User: How can a small protein grip a site made largely of β-strands, where backbone groups need hydrogen bonds and aromatic rings lie among polar and charged side chains? The target is a fungal 5-hydroxyisourate hydrolase, and the design is a 68-residue minibinder.

Target: MAPAPPARSPITCHVLDSTSGKPAPEMRIRLDRLNTTGFVLQAQGITDKDGRCSTLLPPSTRLEVGIFKITFFTNEWWKNKGVLSFYPFIEIPFEVQSPDDHYHIPCLLSPFSYTTYRGS

Starting binder: QESYEEFASPDRILYRHYFEDGGEDITVDIAFPGKDARYFLRNPAALMREAERHLRMVRAEMAEERRR

The two are predicted to dock like this:
Amino acid sequence: MAPAPPARSPITCHVLDSTSGKPAPEMRIRLDRLNTTGFVLQAQGITDKDGRCSTLLPPSTRLEVGIFKITFFTNEWWKNKGVLSFYPFIEIPFEVQSPDDHYHIPCLLSPFSYTTYRGS
Amino acid sequence: QESYEEFASPDRILYRHYFEDGGEDITVDIAFPGKDARYFLRNPAALMREAERHLRMVRAEMAEERRR
Repeated sequence: MAPAPPARSPITCHVLDSTSGKPAPEMRIRLDRLNTTGFVLQAQGITDKDGRCSTLLPPSTRLEVGIFKITFFTNEWWKNKGVLSFYPFIEIPFEVQSPDDHYHIPCLLSPFSYTTYRGS
Repeated sequence: QESYEEFASPDRILYRHYFEDGGEDITVDIAFPGKDARYFLRNPAALMREAERHLRMVRAEMAEERRR
């Protein structure tokens, strides 16, 4: 009998355009993990119509303890809207301390600032 | 209980705000371009207003997360 899949991907993110309060769909996302040689690619994705990416890692993935980084390719997203923005991309490092926990990384984005917190 | 601290670097200012929600300690990072540091250092009321705006959005998002 196959085991039941985990309820959700261990790492998810959400991008909201904070100037309008609307989601930021179709944004490229990259996930990396730090090892002795630097940050190494773990996953890539694109935000959906709700500005979310929940497909970076399979739900069955057990995270390793360590430092991860999500990169949001925000400038190319703003450029498609004809908006001048400051950051060429936004990197948010975070530490996985409990491999069985869920890590949700929101990015509340404006052209010249961003806000993040540890989500749920 | 809320508190905050500020970290400056050449390319951004990170304004870190701490508060408790639902028995869990929450850390919020708000990042601005480093060039805005001089403006906000001269105009702390503007910094607090912008931070308050960001915090309202964070709280709204956290509430939405709980509904999911």

Advisor: It must cover nonpolar surface while giving buried polar groups new partners in place of water. All structures and binding effects described here are computed predictions, not laboratory measurements.

User: Take residues as the binder's unless marked as the target's. In strand 3, A31 pairs with the backbone of target Y114, and P33 rests against target F86 and F112. In helix 2, M62 touches target Y117. What do A31→Y, P33→A and M62→W do?

Advisor: Computed binding goes up sharply, and this variant becomes the running best. Y31 keeps the pairing and adds a backbone hydrogen bond to target S113, while W62 covers target Y117 and G119. A33 touches target F86 and Y87 and bonds to the backbone of target F112. Alanine has the amide hydrogen that proline lacks, which may extend the strand pairing, but no replacement is tested alone.

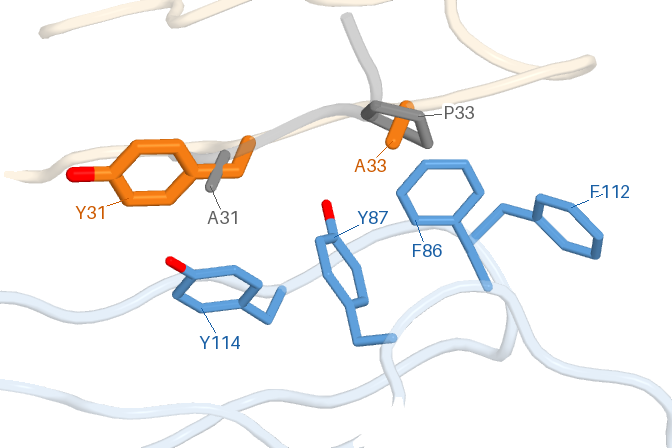
A31→Y and P33→A beside target F86, Y87, F112 and Y114, with old side chains gray, new ones orange and target residues blue. In every panel, a dashed line is a polar contact in that particular model; the text follows the consensus of the predictions, so the two can differ.

User: What about R16→D, A33→V and M57→S? R16 in strand 2 has no steady partner, A33 meets target F86, Y87 and F112, and M57 in helix 2 touches target S18 and L108.

Advisor: This variant is predicted to bind far worse than the running best. Its placement on the target is too uncertain to read contacts from, so the cause stays open.

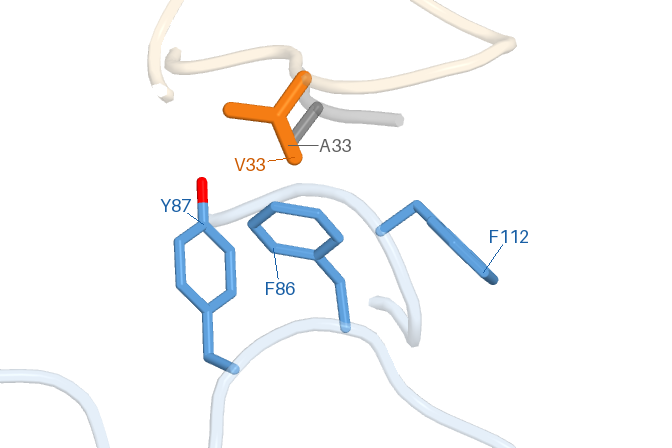
A33→V beside target F86, Y87 and F112.

User: K35 in helix 1 touches target F112, and R53 in helix 2 hydrogen-bonds to the backbone of target S18. What follows from K35→E and R53→E?

Advisor: Predicted affinity decreases. Neither glutamate keeps a steady contact. Glutamate cannot donate arginine's hydrogen bond and offers less hydrocarbon than lysine, so either loss could matter.

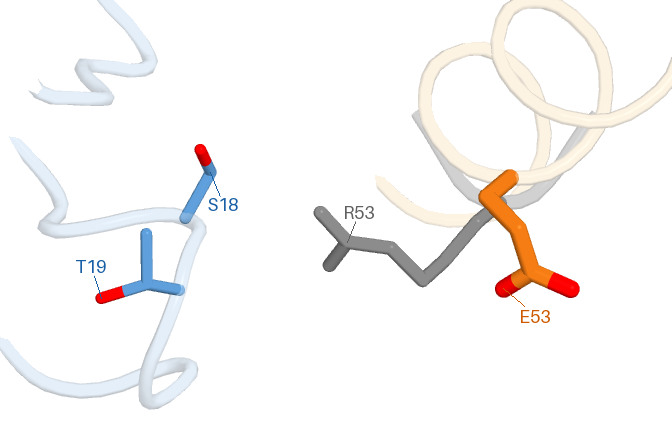
R53→E near target S18 and T19.

User: E61 in helix 2 bonds to target H14 and touches target L16 and Y117. The terminal R68 sits near like charges, target R8 and R52. How do E61→D and R68→E fare?

Advisor: Computed binding is about the same, so the running best stays. D61 hydrogen-bonds to target H14, H104 and Y117, while E68 finds no lasting partner. The apparent repulsion at the tail probably costs little.

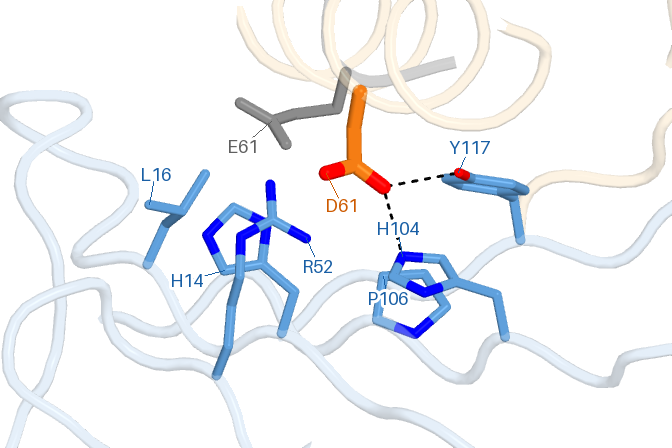
E61→D among target H14, L16, H104 and Y117.

User: And R16→Q, V28→S and D29→F? R16 has no regular contact. In strand 3, V28 lies against target Y117 and D29 pairs with target T116.

Advisor: Together they are expected to reduce affinity greatly. Q16 stays unengaged, F29 keeps the backbone pairing, and S28 only grazes target T116 and Y117. Losing valine's nonpolar cover or aspartate's charge could be responsible.

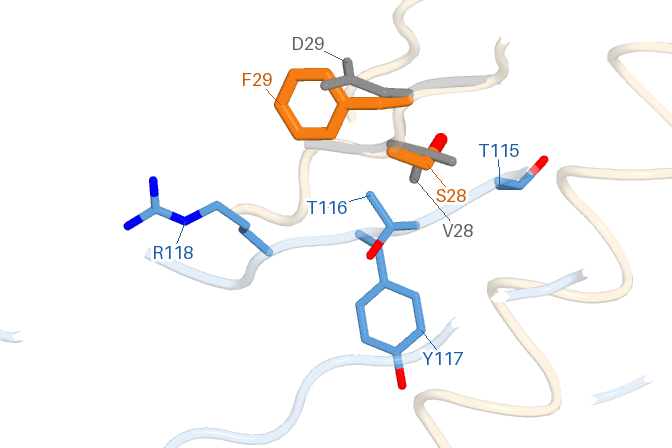
D29→F and V28→S along target T115, T116, Y117 and R118.

User: Y31 pairs with target Y114, E61 bonds to target H14, and W62 covers target Y117 and G119. What happens with Y31→V, E61→D and W62→L?

Advisor: Predicted affinity holds level. V31 preserves the backbone bonds, D61 still reaches target H14, and L62 stays against target Y117. Large rings seem unnecessary at positions 31 and 62.

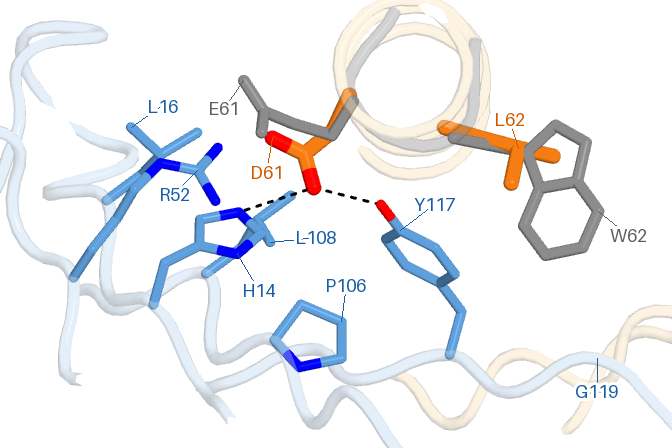
E61→D and W62→L near target H14, L16, Y117 and G119.

User: E24 in strand 3 skims target G119 and S120. Suppose E24→G joins Y31→I and W62→I, at the contacts with target Y114 and Y117?

Advisor: The variant is predicted to bind about as well as the running best. G24 remains peripheral, and each isoleucine keeps its position's tyrosine contact, suggesting that aliphatic side chains suffice.

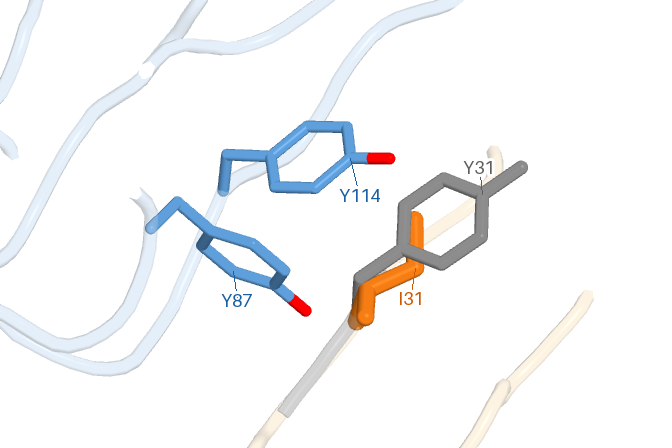
Y31→I beside target Y87 and Y114.

User: In strand 3, D25 makes backbone bonds with target S120, and I26 brushes target Y117, R118 and G119. What of D25→F and I26→L?

Advisor: Computed binding hardly moves. L26 settles against target Y117, and F25 keeps the bonds to target S120, presumably because they do not depend on its side chain.

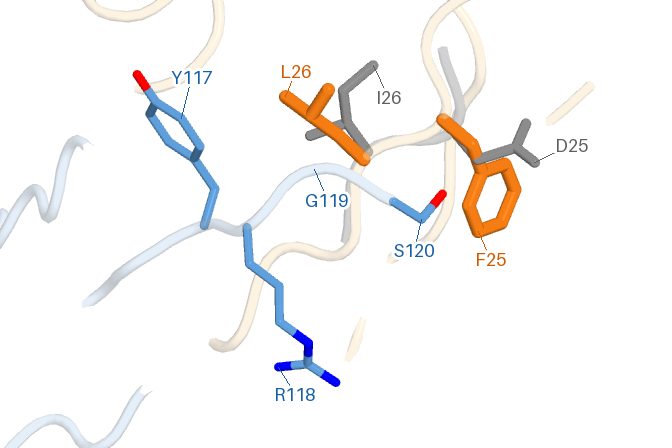
D25→F and I26→L along target Y117, R118, G119 and S120.

User: How about R16→E and M57→L, with R16 lacking a steady partner and M57 lying on target S18 and L108?

Advisor: Predicted affinity is essentially unchanged. E16 is also unengaged, and L57 retains target S18 but loses target L108. That contact looks dispensable, though new contacts from I26 and E61 may compensate.

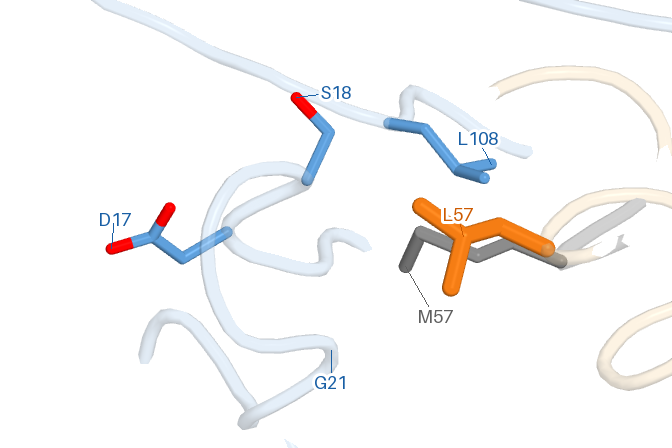
M57→L near target D17, S18, G21 and L108.

User: A33 sits against target F86 and Y87, and H54 in helix 2 hydrogen-bonds to target T115. What do A33→V and H54→E give?

Advisor: Computed binding goes down. V33 keeps its backbone bond and packing, and E54 bonds to target S18 and T115, so their contacts do not explain the drop. Partly burying a charge might be costly, as might R12 losing touch with target F86.

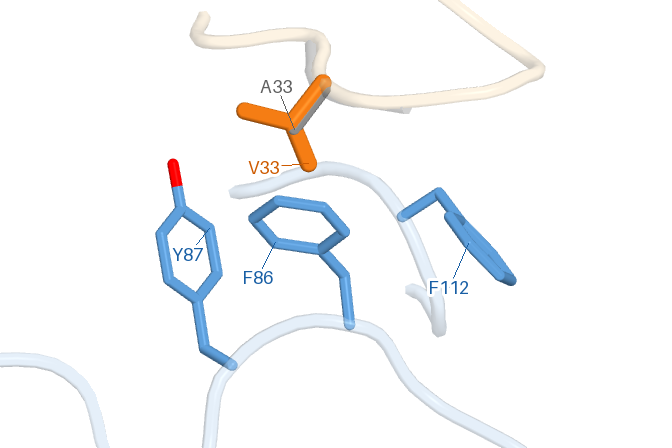
A33→V with target F86, Y87 and F112.

User: In strand 3, I30 touches target T115 and F32 touches target S113. E65 in helix 2 forms a salt bridge with target R52. What about I30→Q, F32→Y and E65→D?

Advisor: Predicted affinity decreases steeply, and no reliable bound arrangement emerges. A more polar strand might disturb the fold or interface, or the shorter acid might miss its partner, but both ideas are conjecture.

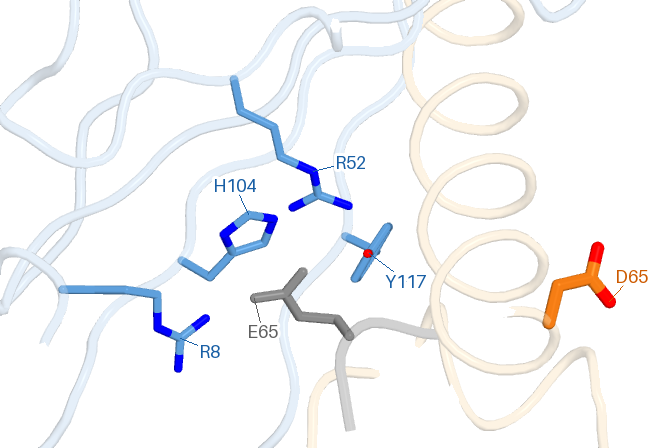
E65→D laid onto the earlier design's pose, near target R8, R52, H104 and Y117.

User: H54 bonds to target T115, and W62 covers target Y117 and G119. How do H54→L and W62→I compare?

Advisor: They are expected to enhance affinity, and both carry forward into the new running best. I62 keeps target Y117, while L54 loses the hydrogen bond and only lightly meets target S18, L108 and T115. The contacts offer no clear explanation. Leucine may favor the helix or shed water more easily than histidine, but neither replacement is isolated.

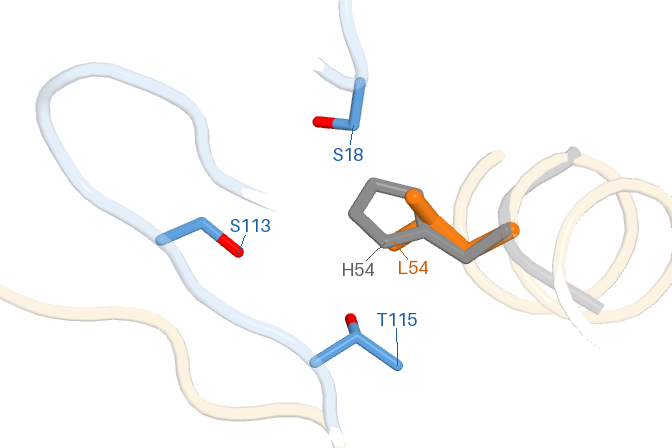
H54→L near target S18, S113 and T115.

User: D36 in helix 1 touches target F112, E61 bonds to target H14, and I62 meets target Y117. What comes of D36→A, E61→D and I62→L?

Advisor: Computed binding stays level with the running best. A36 nearly loses target F112, D61 bonds to target H14, H104 and Y117, and L62 remains on that tyrosine. Close packing at position 36 appears optional here.

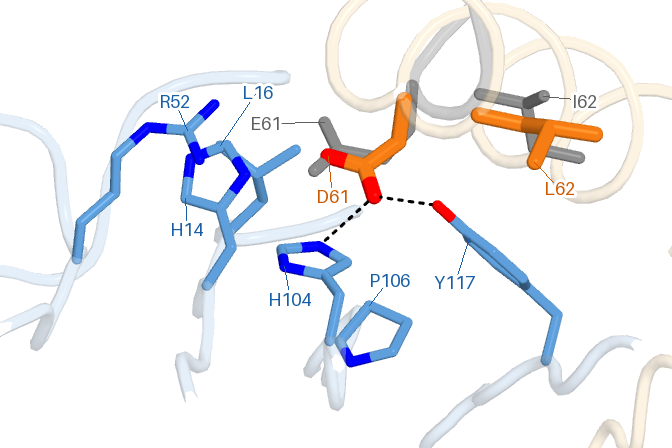
E61→D and I62→L among target H14, H104 and Y117.

User: D29 pairs with target T116 and, in the running best, forms a salt bridge with target R118. D36 touches target F112. What about D29→N and D36→T?

Advisor: The variant is predicted to bind much worse. N29 loses both the bridge and the pairing, T36 has no stable contact, and D25 no longer pairs with target S120. The charge at position 29 may help anchor the strand, which fits the earlier drop involving F29, though both variants carry other replacements.

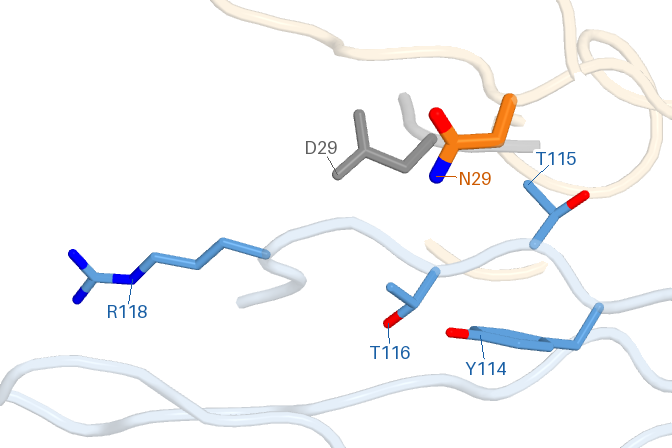
D29→N beside target Y114, T115, T116 and R118.

User: G22 lies in a loop with no steady contact, and D25 pairs with target S120. What do G22→A and D25→P do?

Advisor: Predicted affinity is about the same. Neither new residue engages the target, and T27 loses its pairing with target R118. This end of the strand can apparently loosen at little cost.

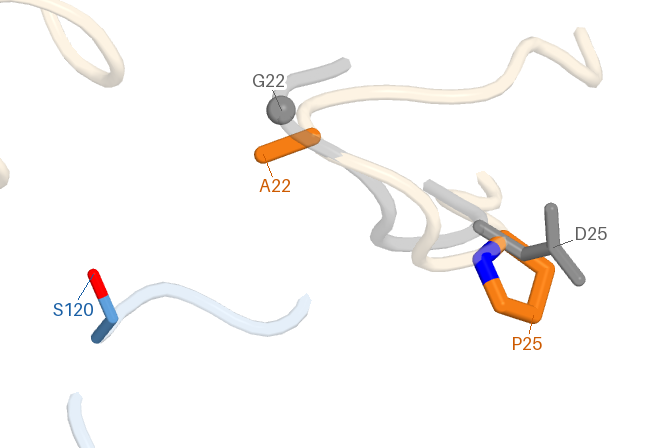
D25→P and G22→A with target S120.

User: R12 in strand 2 touches target F86. In helix 2, V58 meets target Y117 and E64 forms a salt bridge with target R52. And R12→G, V58→F and E64→W?

Advisor: These replacements are expected to reduce affinity. F58 spreads across target P106, L108, T116 and Y117, but G12 loses its contact and W64 merely leans on target R52. The lost interactions, crowding by phenylalanine or a more flexible strand may outweigh the added packing.

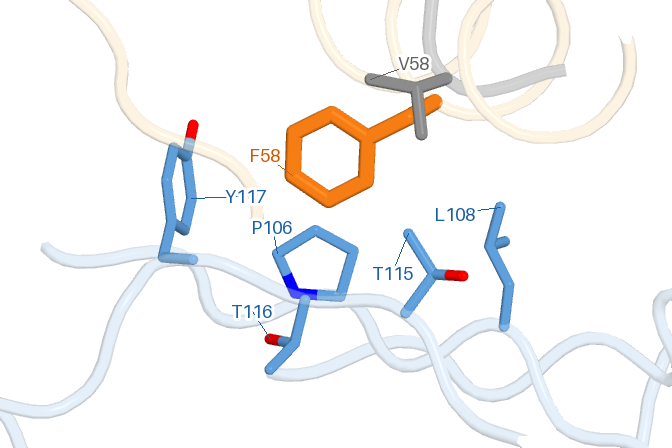
V58→F among target P106, L108, T116 and Y117.

User: F32 rests on target S113, while E65 bridges to target R52 and touches target H104. What happens with F32→T and E65→Y?

Advisor: Computed binding shows no real change. T32 hydrogen-bonds to target S113, and Y65 bonds to target H102 while lying against target H104. These contacts may offset the lost salt bridge.

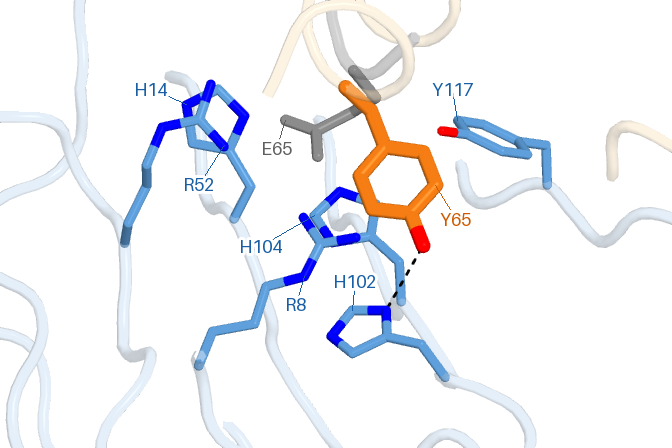
E65→Y near target R52, H102 and H104.

User: Which design comes out best overall?

Advisor: The one carrying A31→Y, P33→A, H54→L and M62→I, which is predicted to bind far better than the start, with a confidently modelled interface.

Final binder: QESYEEFASPDRILYRHYFEDGGEDITVDIYFAGKDARYFLRNPAALMREAERLLRMVRAEIAEERRR

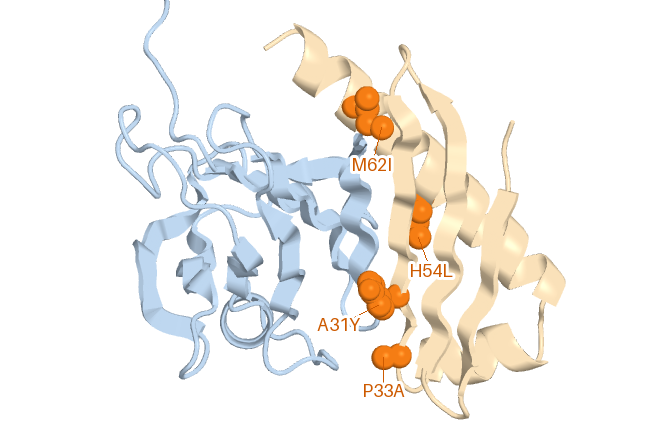
The whole final complex, with the target pale blue, the binder pale orange and side chains that differ from the start as orange spheres.

User: What does this target want from a binder?

Advisor: The predictions favor a strand that pairs along target F112 to S120, especially through binder positions 29, 31 and 33. The best design has aspartate at 29 facing target R118, nonpolar side chains at 28 and 30, and alanine at 33 beside target F86 and Y87. Position 31 accepts tyrosine, valine or isoleucine, and position 25 is permissive.

On helix 2, they favor leucine at 54, methionine or leucine at 57, and nonpolar cover for target Y117 from valine at 58 and isoleucine or leucine at 62. Either acid at 61 can bond to target H14.

They argue against removing the charge at 29, putting polar residues at 28, 30 or 57, placing glutamate at 35, 53 or 54, using proline or valine at 33, or combining glycine at 12 with bulky rings at 58 and 64. Each caution comes from replacements made together, so the blame on any single position remains an inference.